Minibinder design against a YlmC/YmxH family sporulation protein

The target is a YlmC/YmxH family sporulation protein from Eubacteriales, or possibly one domain of it.

Target sequence: MRFWELSNKDVINCKNGHRLGCVGDLEIDVCKLCITDFYVPTGGKYCGCLGKKSEYKIPVGAVIRIGVDSILVDIDEKKCLVK

Starting binder sequence: MSEIVRIPFGSISEEEFEELRRAYPDATRHIARLLASGNREEARREIARLRRELPSEEQIALVILIIAEAQLER

Co-folded model of the target and the binder:
């Protein structure tokens, strides 16, 4: 799977069914050579306003499933919300 | 110790990735092979060599994504 395909998928929280948005940024640990987290902006609409007010920081360990159209995560949205 | 890089994935074009992939095809393949065999320290040293050739931290992070993609395709 190419990483570009991730940007086209909706991130959905299994706990409540909320559609959080699309992956905006990736966080990489250069020393561990791995992806650690991904960010989903909260203010996005048609214009995609990245990181203006807040965003979700979702650890990759919280991903349940990566499907054709969606990325299912199991998170507590209050704990993942960052400014 | 730890170096964390944040990449604006949705704002970077596929052409940028392809240019970096074409510039370092042997190095990225070699590093991916080292990581697959569990040689993380050797891979880190090889990435450190690449960092001397790349002018920005963003380019280093993009090279790491290319390496990660190569590992997934194996």
């Amino acid at each position: 799977m190419r990483f570009w395909e991730l940007s086209n998928k909706d991130v959905i929280n299994c706990k409540n069914g909320h559609r959080l948005g699309c992956v905006g940024d990736l966080e990489i640990d250069v020393c561990k050579l791995c992806i650690t987290d991904f960010y989903v902006p909260t203010g996005g609409k048609y214009c995609g306003c990245l990181g203006k007010k807040s965003e979700y920081k979702i650890p990759v360990g919280a991903v349940i499933r990566i499907g054709v159209d969606s990325i299912l995560v199991d998170i507590d949205e209050k704990k993942c919300l960052v400014k | 110790m730890s170096e964390i890089v944040r990449i604006p994935f949705g704002s970077i074009s596929e052409e940028e990735f392809e240019e970096l992939r074409r510039a370092y095809p042997d190095a990225t393949r070699h590093i991916a092979r080292l990581l697959a065999s569990g040689n993380r320290e050797e891979a880190r040293r090889e990435i450190a060599r690449l960092r001397r050739e790349l002018p920005s931290e963003e380019q280093i992070a993009l090279v790491i994504l290319i390496i990660a993609e190569a590992q997934l395709e194996r």

Every structure and effect on binding described here comes from computation, not experiment.

Step 1 makes the edits E14P/A68G in the binder. Glu14, in the first helix, rests against target Trp4, while Ala68, in the fourth, has no steady contact. The pair raises predicted affinity, and this variant becomes the parent sequence, on which further edits are made. Pro14 only grazes target Trp4, and Gly68 target Phe3 and Ile35. Binder Ile67 and Gln71 now reach target Leu33 and Ile35, respectively, while binder Leu65 leaves target Ile28 and Ile35. The fourth helix may have settled more favorably.

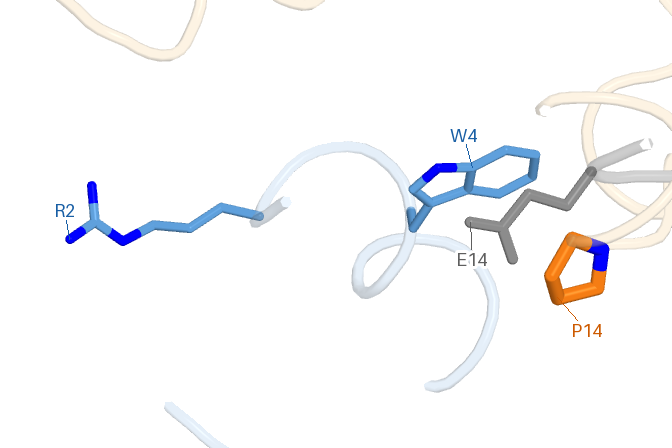
E14P beside target Arg2 and Trp4, with the old side chain in gray, the new one in orange and target residues in blue. The close-ups each come from a single predicted structure, whose polar contacts are dashed; the description keeps to bonds found in a majority of the models.

Step 2 is E3A/I67D. Glu3 touches target Val30 and shares a backbone hydrogen bond with it, and Ile67 lies against target Leu33 and Cys34. Predicted binding drops sharply. The variant cannot be placed reliably, but a charged aspartate on that nonpolar patch is a plausible cause.

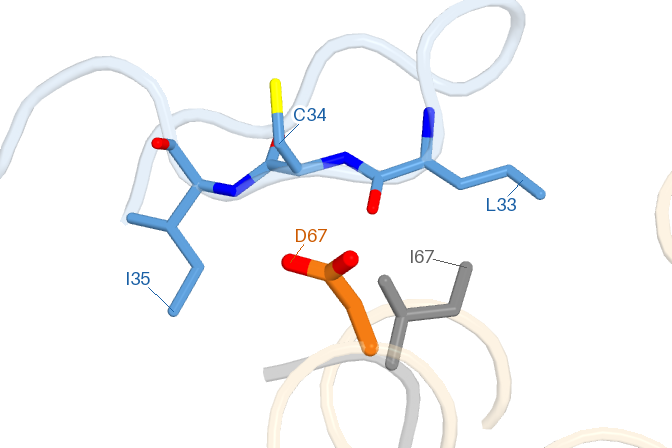
I67D, overlaid on the parent's pose, with target Leu33, Cys34 and Ile35.

Step 3 is R6N/L65A. Arg6, on the binder's strand, forms salt bridges with target Asp25 and Glu55 and leans on target Tyr39. Leu65 only brushes target Phe3. The variant's modelled binding falls far short of the parent sequence's. No dependable pose emerges. Short, neutral asparagine cannot replace the salt bridges, though the loss of leucine may also matter.

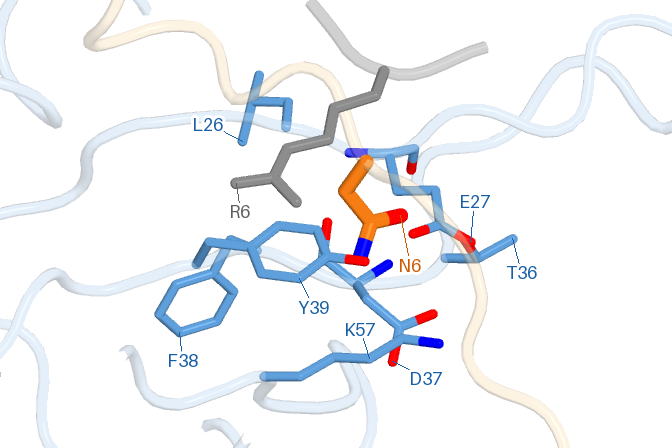
R6N, overlaid on the parent's pose, with target residues including Glu27, Asp37 and Tyr39.

Step 4 is F9M/I64M. Phe9, in the loop after the strand, sits among target Phe3, Trp4, Leu6, Ser7, Val23 and Leu26. Ile64, in the fourth helix, grazes target Ile28. Predicted binding is about the same, and the parent sequence stays. Met9 keeps a backbone bond to target Gly24 but loses target Trp4 and Leu6, while Met64 meets target Phe3 and Ile28. Binder Gly10 and Gln71 lose hydrogen bonds, so gains and losses may cancel.

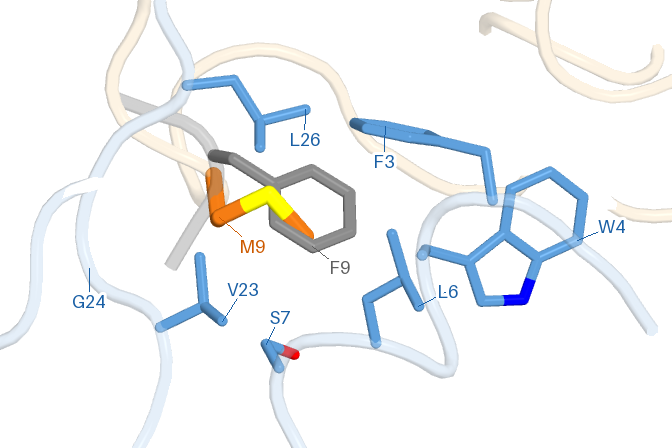
F9M among target residues including Phe3, Trp4, Val23 and Leu26.

Step 5 is A43S/G68P/Q71A. Ala43, in the third helix, lightly touches target Leu33, as Gly68 does target Phe3 and Ile35. Gln71 lies against target Cys34 and Ile35, hydrogen-bonding to the latter's backbone. The variant shows poorer predicted binding. Its placement is uncertain, but proline may distort the fourth helix, and alanine cannot supply the glutamine's hydrogen bond.

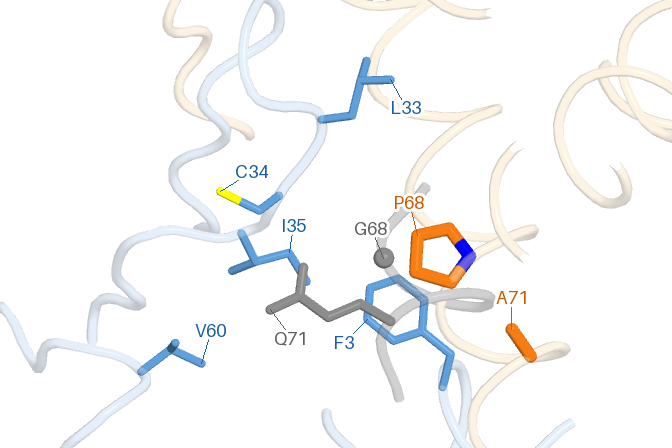
Q71A and G68P, overlaid on the parent's pose, near target Phe3, Cys34 and Ile35.

Step 6 is P14E/L35V/L65Y. Pro14 and Leu65 skim target Trp4 and Phe3, respectively, and Leu35, in the second helix, presses on target Leu33. These edits lower predicted affinity. Glu14 and Tyr65 both contact target Trp4, the glutamate with a hydrogen bond, but the shorter Val35 hardly reaches target Leu33. That lost packing may outweigh the additions.

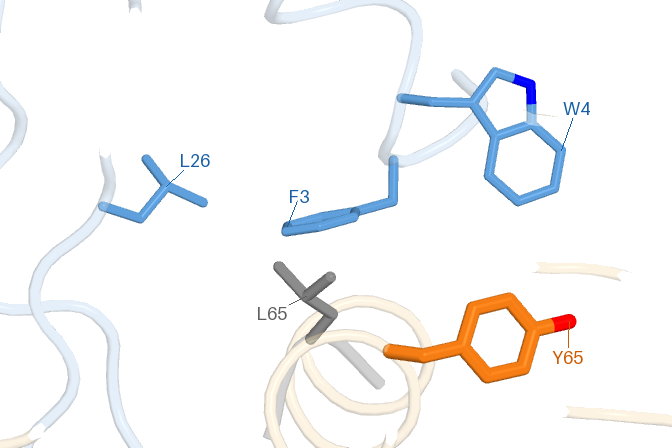
L65Y with target Phe3, Trp4 and Leu26.

Step 7 is I67L/Q71I. Together, Ile67 and Gln71 cover target Leu33, Cys34 and Ile35. Given these edits, computed binding drops. There is no trustworthy pose to inspect. Isoleucine at 71 cannot make the side-chain hydrogen bond, and leucine's different branching may fit less well at 67.

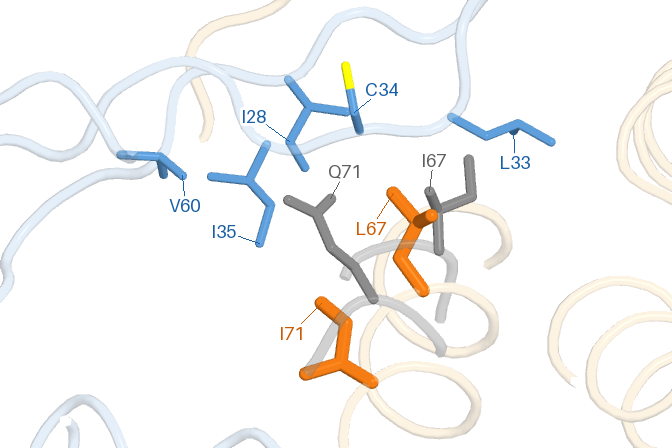
I67L and Q71I near target Leu33, Cys34 and Ile35.

Step 8 is E3R/R6E/R40L. Glu3 pairs with target Val30, Arg6 bridges target Asp25 and Glu55, and Arg40, in the third helix, hydrogen-bonds to the backbone of target Lys32. In predicted binding, the variant greatly underperforms the parent sequence. Its position on the target is unresolved. Glutamate at 6 would face acidic residues, making repulsion a likely contributor.

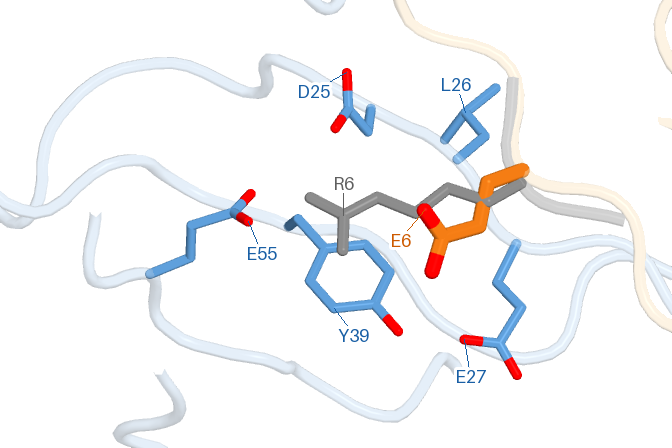
R6E with target residues including Asp25, Tyr39 and Glu55.

Step 9 is E3A/F9V/P14A. Glu3 lies on target Val30, Phe9 occupies the patch around target Phe3 and Leu26, and Pro14 grazes target Trp4. Expected binding persists essentially unchanged, and the edits are not kept. Ala3 and Val9 retain the backbone bonds to target Val30 and Gly24, which may explain the tolerance. Valine loses target Phe3, but binder Phe17 picks it up, and Ala14 settles against target Trp4.

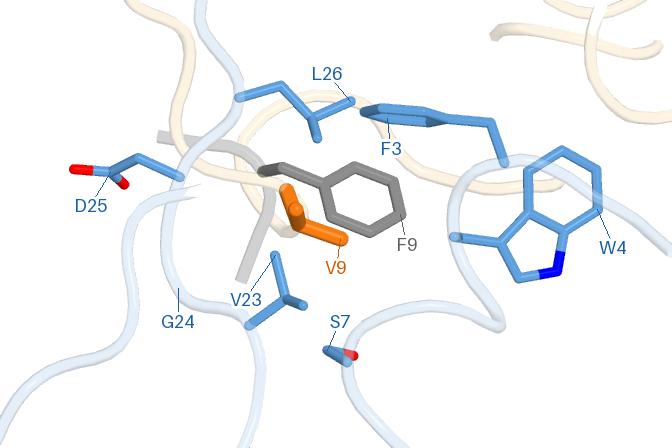
F9V among target residues including Trp4, Ser7, Gly24 and Leu26.

Step 10 is L72F. Leu72, near the end of the fourth helix, contacts only target Phe3. The variant shows better predicted binding and becomes the parent sequence. Phe72 reaches target Phe3, Leu6, Ile35, Phe38, Val60 and Ile66, and binder Glu73 gains contacts with target Arg2 and Phe3. This edit stands alone, so the gain belongs to it. The larger ring probably fills a hydrophobic pocket that leucine only borders.

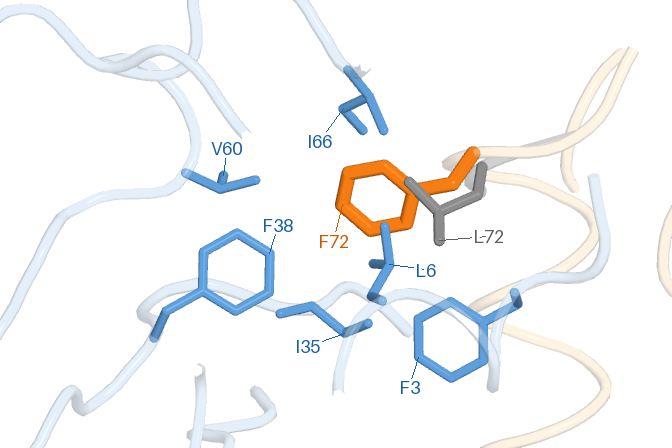
L72F with target Phe3, Leu6, Ile35, Phe38, Val60 and Ile66.

Step 11 is F9M/F17L. Phe9 here touches target Phe3, Trp4, Ser7, Asp25 and Leu26, and Phe17, in the first helix, rests on target Trp4. The pair raises modelled affinity and is carried forward. Met9 trades target Phe3 and Asp25 for packing against target Val23 and Gly24, while Leu17 covers both target Phe3 and Trp4. Since F9M brings no net gain in step 4, the benefit may depend on Leu17 or on the changed background.

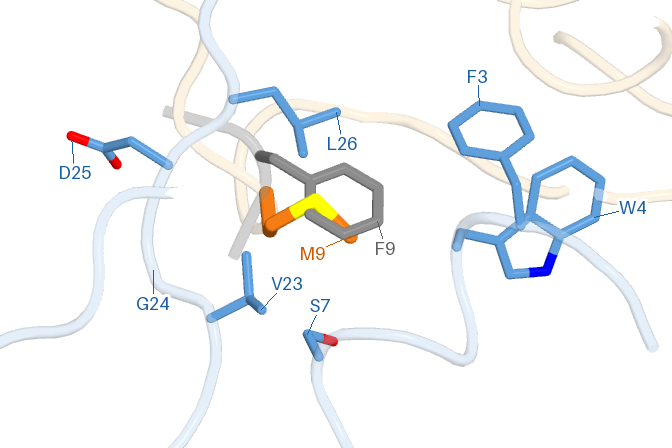
F9M beside target residues including Trp4, Ser7, Val23 and Leu26.

Step 12 is I4L. Ile4, on the strand, lies across target Glu27 and Asp29. Predicted binding stays level, and the parent sequence is retained. Leu4 touches the same residues, suggesting that branching matters little here.

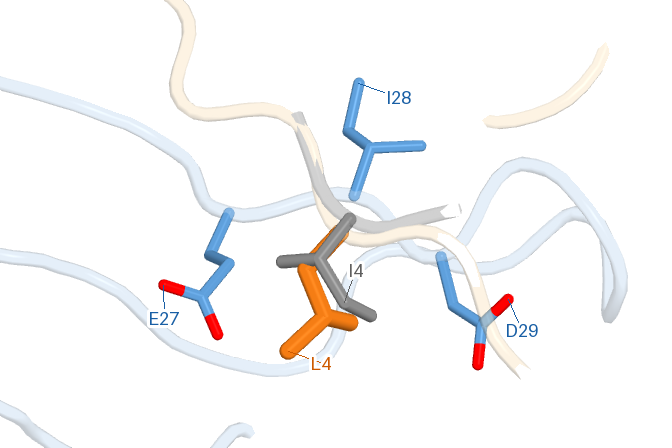
I4L with target Glu27, Ile28 and Asp29.

Step 13 is E3V/I4L/I64M. Glu3 contacts target Val30, Ile4 target Glu27 and Asp29, and Ile64 target Phe3. The variant outperforms the parent sequence in computed binding and replaces it. Val3 keeps the backbone bond and adds target Cys31, while Met64 adds target Ile28. Because I4L alone is neutral, the extra nonpolar packing at 3, 64 or both is the likelier source.

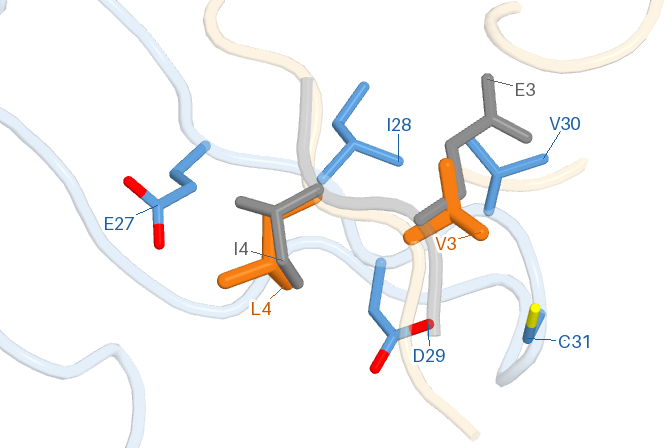
E3V and I4L along target Glu27 through Cys31.

Step 14 is Y24F/I47L. Tyr24 sits in a loop without lasting target contact, and Ile47, in the third helix, meets target Leu33. Relative to the parent sequence, predicted binding is about unchanged, and neither edit is kept. Phe24 also lacks steady contact and Leu47 still meets target Leu33, so the target probably sees much the same surface.

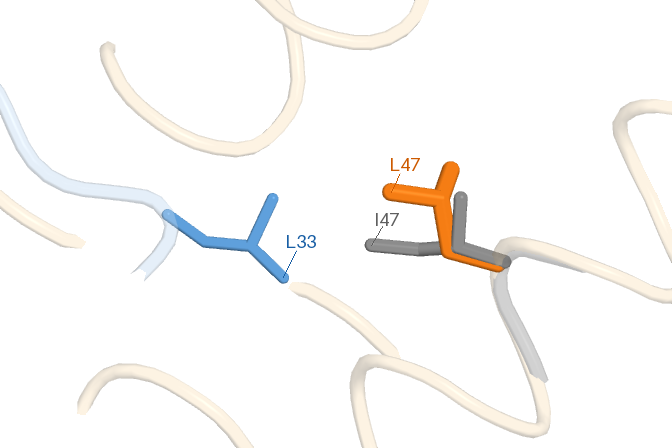
I47L beside target Leu33.

Step 15 is L17R/I67R/F72R/E73R. Leu17 covers target Phe3 and Trp4, Ile67 runs along target Leu33 to Ile35, Phe72 occupies the hydrophobic pocket, and Glu73 forms a salt bridge with target Arg2. The variant shows far poorer predicted binding. No reliable complex results. The arginines would presumably bury charge against nonpolar surfaces and turn the attraction to target Arg2 into repulsion.

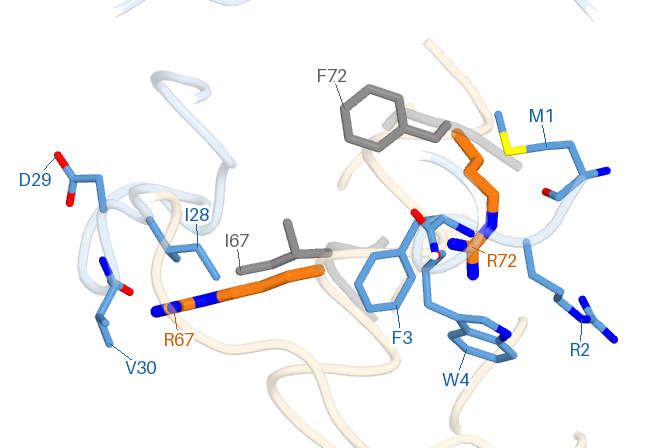
F72R and I67R, overlaid on the parent's pose, with target residues including Arg2, Phe3 and Ile28.

Step 16 is A32I. Ala32, in the second helix, makes no stable contact with the target. The edit lowers predicted affinity. Ile32 makes none either, so contacts do not explain the result. The bulkier side chain may disturb the binder's own fold.

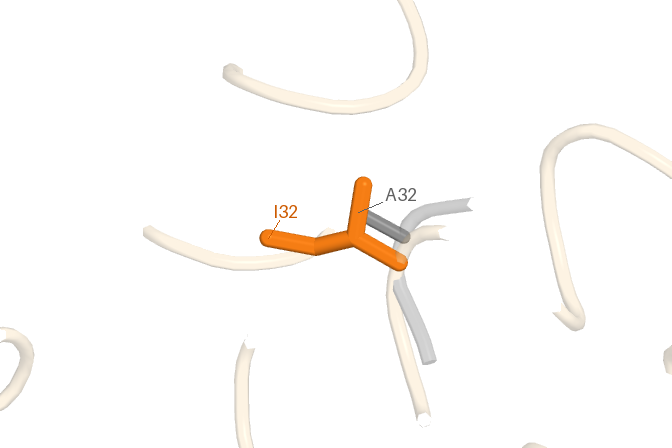
A32I, with no target residue near enough to draw.

Step 17 is V3E/I12L/P14K/I60M. Val3 touches target Val30 and Cys31, loop residue Ile12 target Phe3, and Pro14 target Trp4. Ile60, in the fourth helix, has no steady target partner. Modelled binding drops steeply. Glu3 loses target Cys31, and both Leu12 and binder Met64 leave target Phe3. Lys14 still meets target Trp4, and Met60 gains nothing. The lost nonpolar packing may contribute, but no single edit can be blamed.

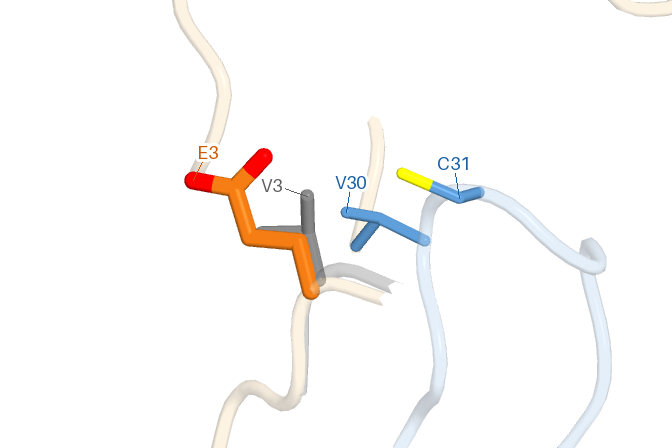
V3E with target Val30 and Cys31.

Step 18 is M1S/L17I/L62F/M64I. The binder's Met1 grazes target Cys31, Leu17 covers target Phe3 and Trp4, Leu62 has no steady contact, and Met64 spans target Phe3 and Ile28. The variant's predicted binding underperforms the parent sequence's. Contacts at 1 and 62 are unchanged, but Ile17 loses target Phe3 and Ile64 loses target Ile28. Isoleucine, branched close to the backbone, may reach less well from these sites.

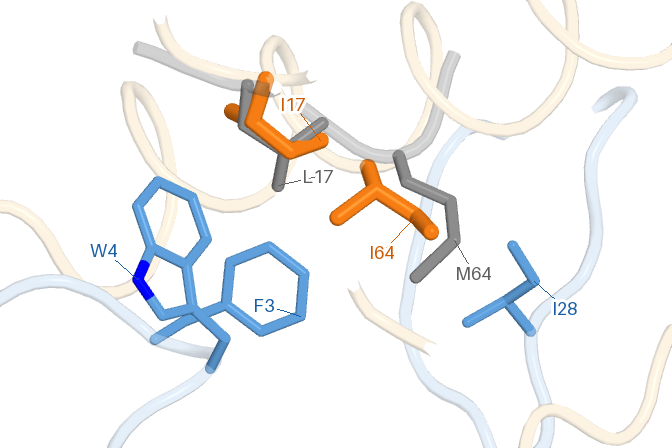
M64I and L17I with target Phe3, Trp4 and Ile28.

Step 19 is G10A/I12L/I47L/V63M. Loop residue Gly10 has no steady contact here, Ile12 rests on target Phe3, and Ile47 on target Leu33, which Val63 only brushes from the fourth helix. Predicted binding improves, and all the edits are kept. Ala10, Leu12 and Leu47 match their predecessors' contacts, while Met63 lies against target Val30 and Leu33, and binder Met64 gains target Ile35. Methionine's longer reach is a plausible reason, though it is not tested alone.

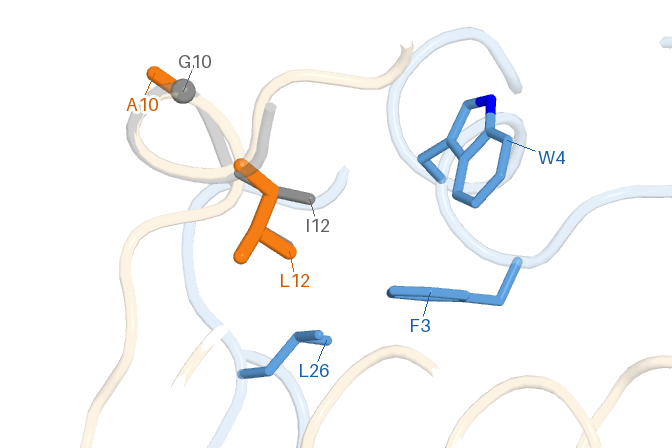
I12L and G10A with target Phe3, Trp4 and Leu26.

The best design overall is the step 19 variant, predicted to bind far better than the start. It carries E3V/I4L/F9M/G10A/I12L/E14P/F17L/I47L/V63M/I64M/A68G/L72F.

Final binder sequence: MSVLVRIPMASLSPEELEELRRAYPDATRHIARLLASGNREEARRELARLRRELPSEEQIALMMLIIGEAQFER

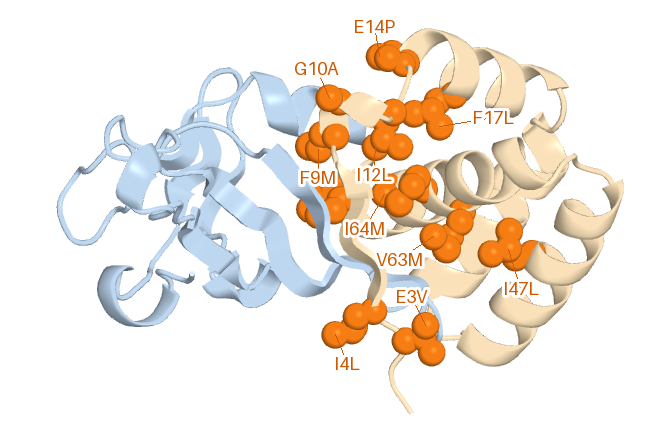
The whole final complex, with the target in pale blue, the binder in pale orange and side chains that differ from the start as orange spheres.

The predictions favor a binder whose backbone at positions 3, 5, 7 and 9 hydrogen-bonds to target Val30, Ile28, Leu26 and Gly24. Side chains at 3, 4 and 9 have some latitude, with valine, leucine and methionine in the best design. Polar contacts complement this pairing: binder Arg6 faces target Asp25 and Glu55, binder Glu18 and Glu73 face target Arg2, and binder Gln71 bonds to the backbone of target Ile35.

Elsewhere they favor nonpolar side chains with enough reach. The clearest case is phenylalanine at binder position 72, in the pocket lined by target Phe3, Leu6, Ile35 and Ile66. Combined edits also support leucine at 17 over target Phe3 and Trp4, methionines at 63 and 64 near target Val30 and Ile28, and aliphatic residues at 35, 47 and 67 around target Leu33. Again judging from combined edits, the predictions disfavor charge at 17, 67 or 72, loss of binder Arg6 or Gln71, and proline at 68. Isoleucine at 32 is disfavored on its own, even without steady target contact.